Nanobody substitutions against an HMA domain-containing protein

Target, an HMA domain-containing protein from Actinomycetota: MSTSFVVEEAGCESCAALVRESLEPLGTVESVEIDEAADVSRVVLSGAVTEAEVGAALAEASEGVGHAYRVRPGSWSD

Starting nanobody, numbered sequentially along the chain: QVQLQESGGGLVQAGGSLRLSCAASGTTSNIRRTGWYRQAPGKEREFVAAILFRGTTNYADSVKGRFTISRDNAKNTVYLQMNSLKPEDTAVYYCAVSAGEPLSRSFDKYWGQGTQVTVSS

Here is the predicted structure of the unmutated complex.
């Protein structure tokens, strides 16, 4: 089962790499597509994960990086 | 399942250096992130530095250029080298690890007991 969502403030390559690494414990990261103009990354993750679990991982990933990564409200699709 | 023991704290004059250690034991193979945090009296705990499984490091702005986080995987130990210490660095320093397995819905955070760092002017 694949889950998709949009991560805000993650429109750069280094942001996308950090987001990918931070989500790996929750499931297989199938793709991370960067949308620089919108300053987001679009993530597809396989596994039975919840939006709350992804949110917690992103909040931790935001420490020390100058971004507030979070799942865009309404973007969660599983 | 993970136990953490901090060490290396103490009293030091401003401008001095200390090296903190965070030794992990127990089920350590699934640690994905180790972080240092600090809490001064009357303040909220704040992030200091982190090192991720693949070696990425992040620092709070207040310590960049002065503190360095590193890891020795053979000893399951993460270090915080603190140089050019200032009185405002005085706090109890805690290490914390985040552990999880791929394709598992586990995400656990474990904390040490803390070590006191006091920087006198």
């Amino acid at each position: 089962m694949s889950t998709s969502f949009v991560v805000e403030e993650a429109g750069c390559e280094s942001c996308a790499a950090l987001v990918r690494e931070s989500l790996e414990p929750l499931g297989t990261v199938e793709s991370v597509e960067i949308d620089e103009a919108a300053d987001v990354s679009r993530v597809v993750l396989s596994g039975a994960v919840t939006e709350a679990e992804v949110g917690a991982a992103l909040a931790e990933a935001s420490e020390g990086v100058g971004h507030a990564y979070r799942v865009r409200p309404g973007s969660w699709s599983d | 399942q993970v136990q953490l023991q901090e060490s290396g704290g103490g009293l030091v004059q401003a401008g001095g250096s200390l090296r903190l250690s965070c030794a992990a034991s127990g089920t350590t193979s699934n640690i994905r992130r180790t972080g240092w945090y600090r809490q001064a009296p009357g303040k909220e705990r704040e992030f200091v530095a982190a090192i991720l499984f693949r070696g990425t490091t992040n620092y709070a702005d207040s310590v960049k250029g002065r503190f360095t986080i590193s890891r020795d995987n053979a000893k399951n130990t993460v270090y915080l080298q603190m140089n050019s210490l200032k009185p405002e660095d005085t706090a109890v320093y805690y290490c914390a690890v985040s552990a999880g397995e791929p394709l598992s819905r586990s995400f656990d955070k474990y904390w040490g007991q803390g070590t006191q760092v006091t920087v006198s002017s």

All structures and binding effects here are computed, not measured.

1. Q: Is R33→S/P102→M/K109→R a predicted gain, loss, or wash against the starting baseline?

A: A loss. The variant has no reliable pose. In the baseline, CDR1's R33 forms a salt bridge with target E63, CDR3's K109 forms one with target E60, and P102 only grazes the target. Arginine preserves the charge at 109, so the uncharged serine at 33 is a plausible cause.

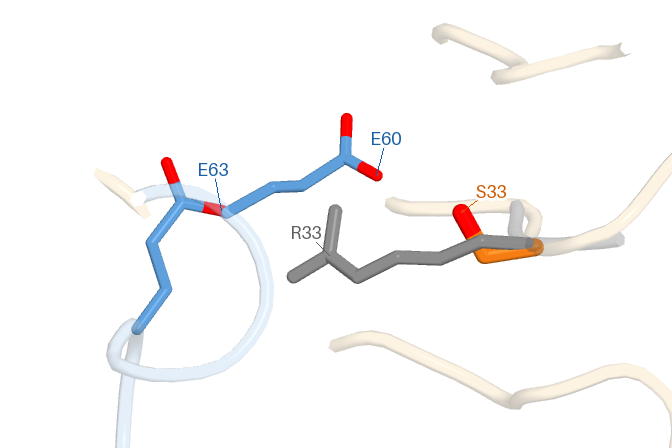
R33→S overlaid on the baseline pose, with the old side chain gray, the new one orange, and target E60 and E63 blue. Throughout, dashed lines are the polar contacts of just the one model drawn; the description keeps to bonds found in a majority of the models.

2. Q: Up, down, or flat: where does R32→L/S98→N send predicted binding?

A: Down, with no dependable placement. CDR1's R32 pairs with target E60 and hydrogen-bonds to the target's S22 backbone, neither of which a leucine side chain can do. CDR3's S98 also hydrogen-bonds to target E60, so either substitution could be responsible.

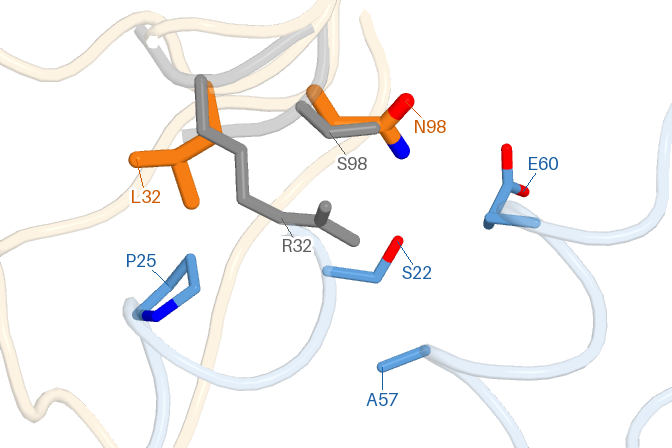
R32→L/S98→N with target S22, P25, A57 and E60.

3. Q: Is R54→N/S104→L/R105→Q predicted to be the better binder?

A: No, it is predicted worse, and its pose is uncertain. CDR2's R54 forms a salt bridge with target E24, and CDR3's R105 with target E53, while S104 has no lasting contact. Removing both charges against an acidic surface may be the cost.

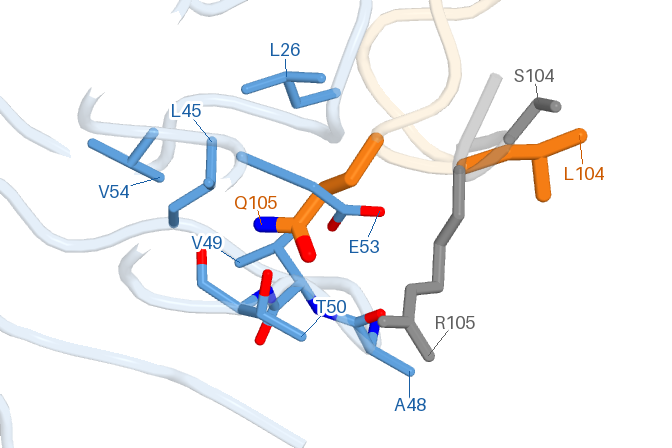
R105→Q/S104→L overlaid on the baseline pose, near target L26, A48 and E53.

4. Q: Which tag fits the prediction for F53→R/L103→N: better, worse, or tie?

A: Worse, again without a trustworthy pose. CDR2's F53 only brushes target E21, and CDR3's L103 holds no steady contact, so the contacts do not explain the result.

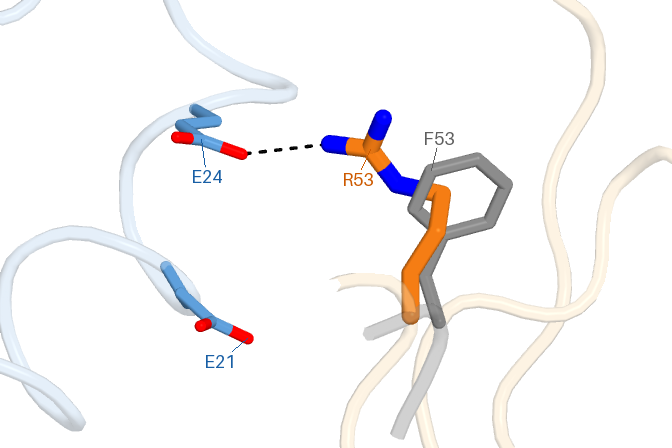
F53→R with target E21 and E24.

5. Q: Does R32→I/R54→G/F107→H impair predicted binding?

A: Yes, and no clear binding mode emerges. The variant gives up the arginines that pair with target E60 and E24, along with the CDR3 phenylalanine lying against target E60. Their separate effects cannot be told apart.

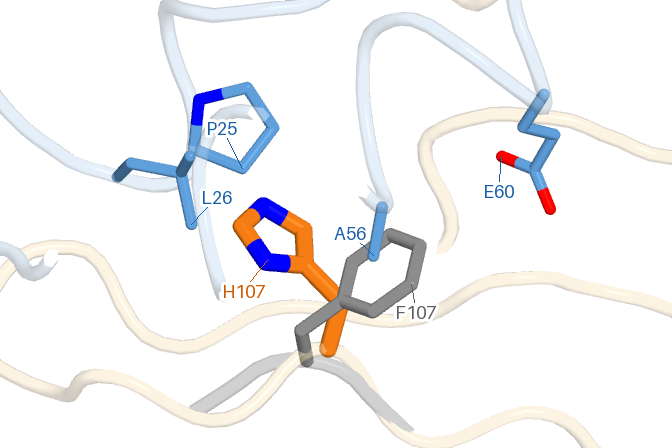
F107→H overlaid on the baseline pose, near target P25, L26, A56 and E60.

6. Q: Is the predicted effect of L103→F/S104→D on affinity enhancing, neutral, or detrimental?

A: Neutral. Neither CDR3 position keeps a contact with the target before or after, which probably explains why a ring and a negative charge are tolerated. The baseline stays.

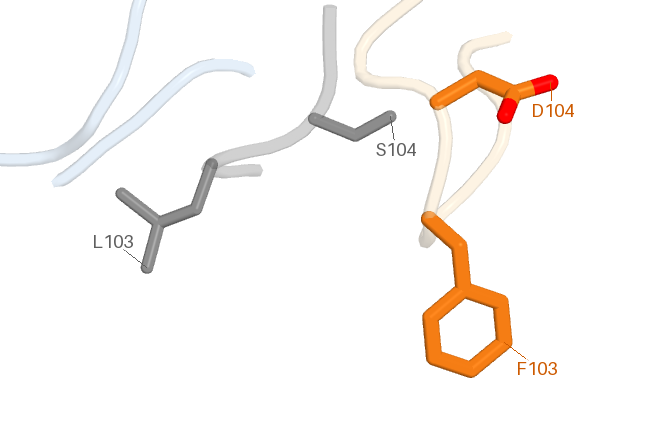
L103→F/S104→D, with the old binder overlaid on the new pose and no target residue close enough to draw.

7. Q: Quick check on L52→V/Y59→N: predicted gain, loss, or wash?

A: A loss, with the placement left unresolved. In CDR2, L52 rests against target E21, and Y59 only skims target G64. The shorter valine may fail to reach, though the tyrosine's removal could also matter.

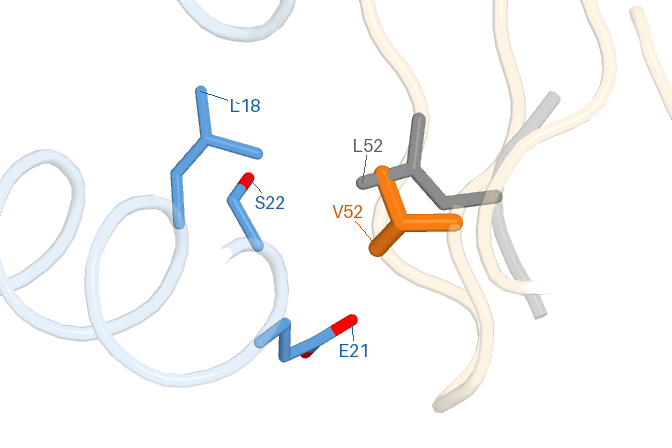
L52→V with target L18, E21 and S22.

8. Q: Does predicted binding go up, down, or stay flat with R33→W/Y59→D?

A: Down, and the pose is unreliable. Tryptophan cannot replace R33's salt bridge to target E63, and aspartate at 59 adds negative charge facing an acidic target. Both are plausible liabilities.

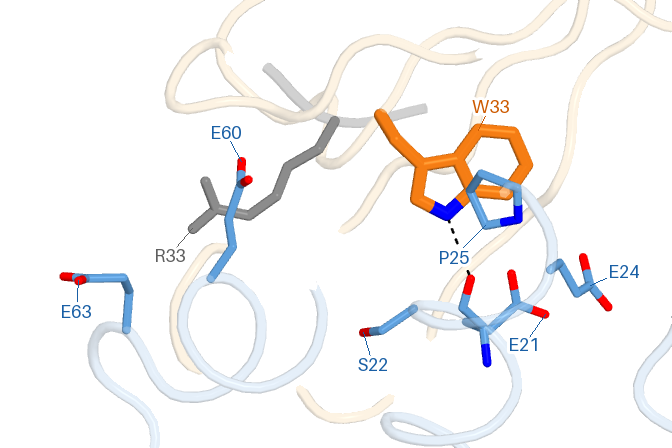
R33→W with nearby target residues, including E21, E60 and E63.

9. Q: Is F53→A/G100→F predicted to bind better than the baseline?

A: Yes, and it becomes the baseline. In CDR3, G100 has no steady contact, whereas F100 lies against target P25 and L26, a nonpolar patch suited to a ring. In CDR2, A53 gains a hydrogen bond from its backbone to target E21. Binder K109 also switches from target E60 to E63. Either substitution may contribute.

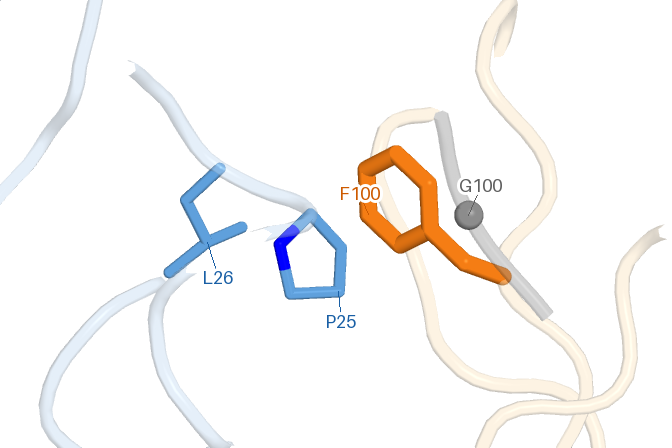
G100→F with target P25 and L26.

10. Q: Better, worse, or tie: what is predicted for L52→Q/K109→I?

A: Far worse, with no credible pose. Polar glutamine replaces a leucine that now touches target L18 and E21, while isoleucine cannot keep K109's salt bridge to target E63. The variant probably spoils a nonpolar contact and a charged one together.

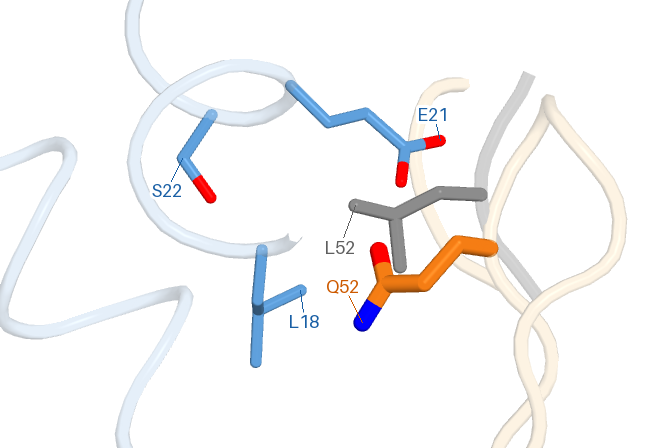
L52→Q with target L18, E21 and S22.

11. Q: Is R54→H/N58→L/R105→N predicted to impair binding?

A: No, it comes out about level, and the baseline stays. H54 and N105 replace salt bridges with hydrogen bonds to the same target residues, E24 and E53. In CDR2, L58 keeps N58's contact with target V65 but loses its hydrogen bond to the target's E63 backbone. Suitable polar groups can apparently stand in for these two arginines, unless L58 offsets a cost.

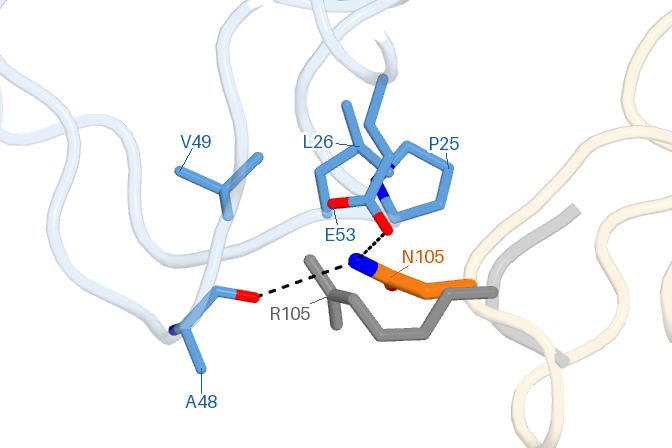
R105→N with target P25, L26, A48, V49 and E53.

12. Q: How is R32→S/R54→S/F100→L classed for predicted affinity: enhancing, neutral, or detrimental?

A: Strongly detrimental, with no dependable pose. Both arginines pair with target E24 in this baseline, and serines are probably too short to take over. Leucine also replaces the ring on target P25 and L26, so the blame cannot be assigned to one position.

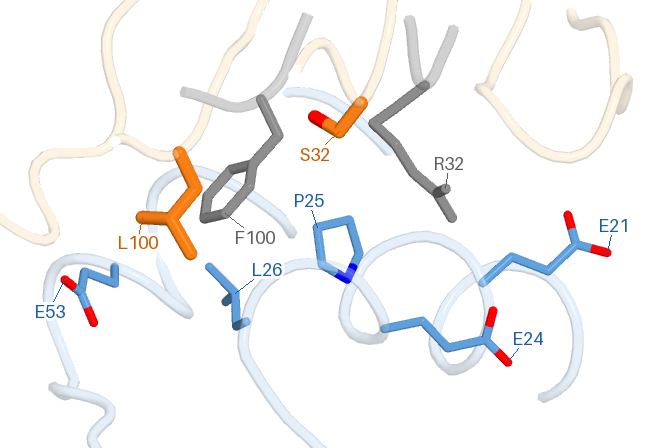
F100→L/R32→S with target E21, E24, P25, L26 and E53.

13. Q: Gain, loss, or wash: what is the prediction for N58→S/F100→I?

A: A loss. S58 gives up the hydrogen bond to the target's E63 backbone and hardly reaches target V65. I100 still touches target P25 and L26, though perhaps less snugly than a flat ring. Binder A53 also loses its bond to target E21.

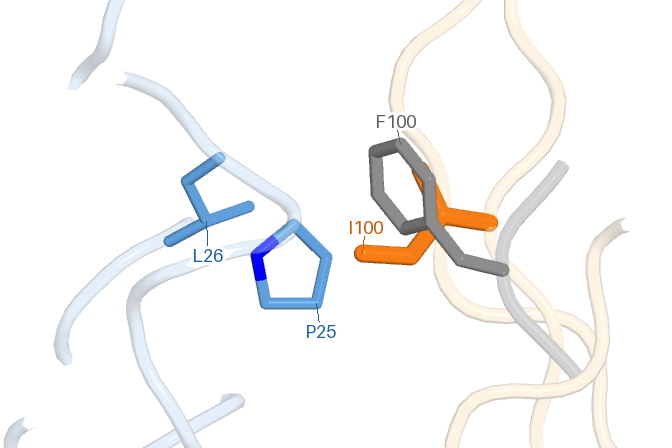
F100→I with target P25 and L26.

14. Q: With N58→L/A99→V/F107→Y, is predicted binding up, down, or flat?

A: Up, and all three substitutions enter the baseline. L58 trades a hydrogen bond for nonpolar contact with target L18 as well as V65. F107 lies on target P25 and A57, whereas Y107 lies on target A57 and E60 and hydrogen-bonds to the target's S22 backbone. CDR3 position 99 has no steady contact either way. Since L58 also appears in the level variant 11, the tyrosine hydroxyl is an appealing but unproven explanation.

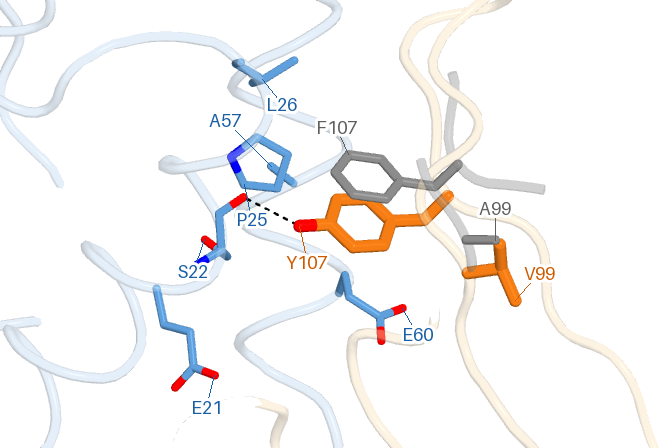
F107→Y/A99→V with nearby target residues, including S22, P25, A57 and E60.

15. Q: Is Y107→F/K109→P expected to be the better binder?

A: No, it is predicted worse. F107 settles on target P25, L26 and A57 but lacks the hydroxyl to bond with the target's S22 backbone. P109 loses the salt bridge to target E63, and binder R33 loses one to target E60. The thinner polar network probably accounts for the drop.

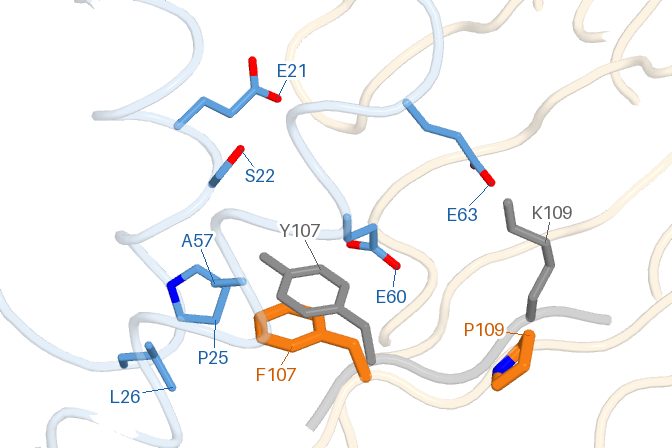
Y107→F/K109→P with nearby target residues, including S22, A57, E60 and E63.

16. Q: Which predicted tag suits R105→N/K109→R: better, worse, or tie?

A: Better, making this the baseline. N105 gives up a salt bridge and bonds to the target's L26 and A48 backbone, but holds target E53 through a hydrogen bond. R109 pairs with both target E60 and E63, where lysine reaches only E63. Arginine's broad charged group likely helps, though it is not tested alone.

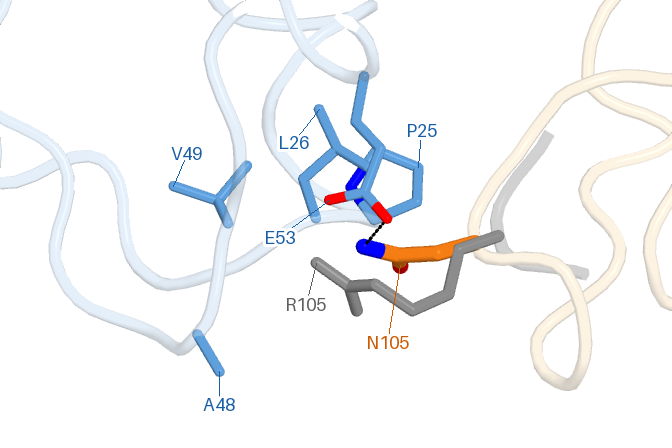
R105→N with target P25, L26, A48, V49 and E53.

17. Q: Does E101→I/R109→K impair binding in the prediction?

A: Yes. K109 keeps target E63 but loses E60, and framework F47 loses its contact with target E63. CDR3 position 101 has no steady contact before or after, which points toward arginine's double salt bridge as the difference.

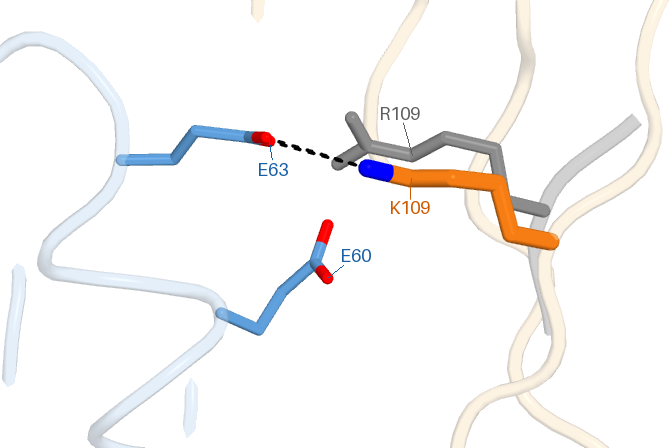
R109→K with target E60 and E63.

The best design overall is variant 16, carrying F53→A/N58→L/A99→V/G100→F/R105→N/F107→Y/K109→R. It is predicted to bind far better than the start, with moderate confidence in the modelled interface.

Final sequence: QVQLQESGGGLVQAGGSLRLSCAASGTTSNIRRTGWYRQAPGKEREFVAAILARGTTLYADSVKGRFTISRDNAKNTVYLQMNSLKPEDTAVYYCAVSVFEPLSNSYDRYWGQGTQVTVSS

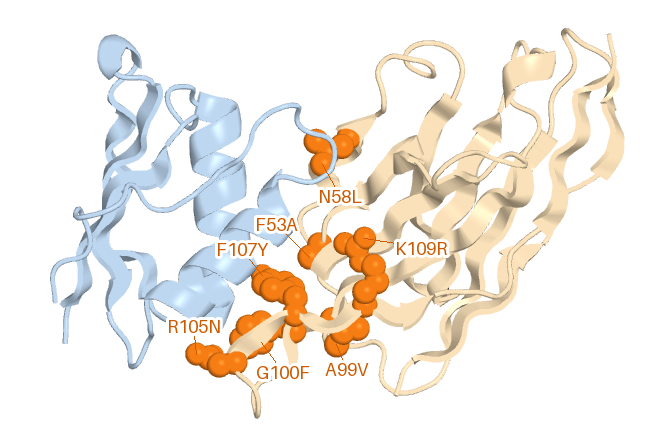
The final complex, with the target pale blue, the binder pale orange, and side chains that differ from the start as orange spheres.

The predictions favor positive charge around target E60 and E63. Binder R33 and R109 each pair with both, supported by hydrogen bonds from S98 to target E60 and from framework Y37 to target E63. Along target E21 to P25, they favor keeping binder R32, L52 and a charged or hydrogen-bonding residue at 54, where arginine is retained and histidine appears tolerated. Target E53 seems content with a neutral partner such as binder N105.

The nonpolar spots favor binder F100 on target P25 and L26, L58 on target V65, and F47 over target E63 and G64. Tyrosine suits binder position 107, combining contact on target A57 and E60 with a bond to the target's S22 backbone.

The predictions argue against removing the charge at binder 32, 33 or 109, shortening L52 or making it polar, putting very small residues at 54 or 58, and replacing the ring at 100 with an aliphatic side chain. Each of these warnings comes from combined substitutions, so none is established for a single position.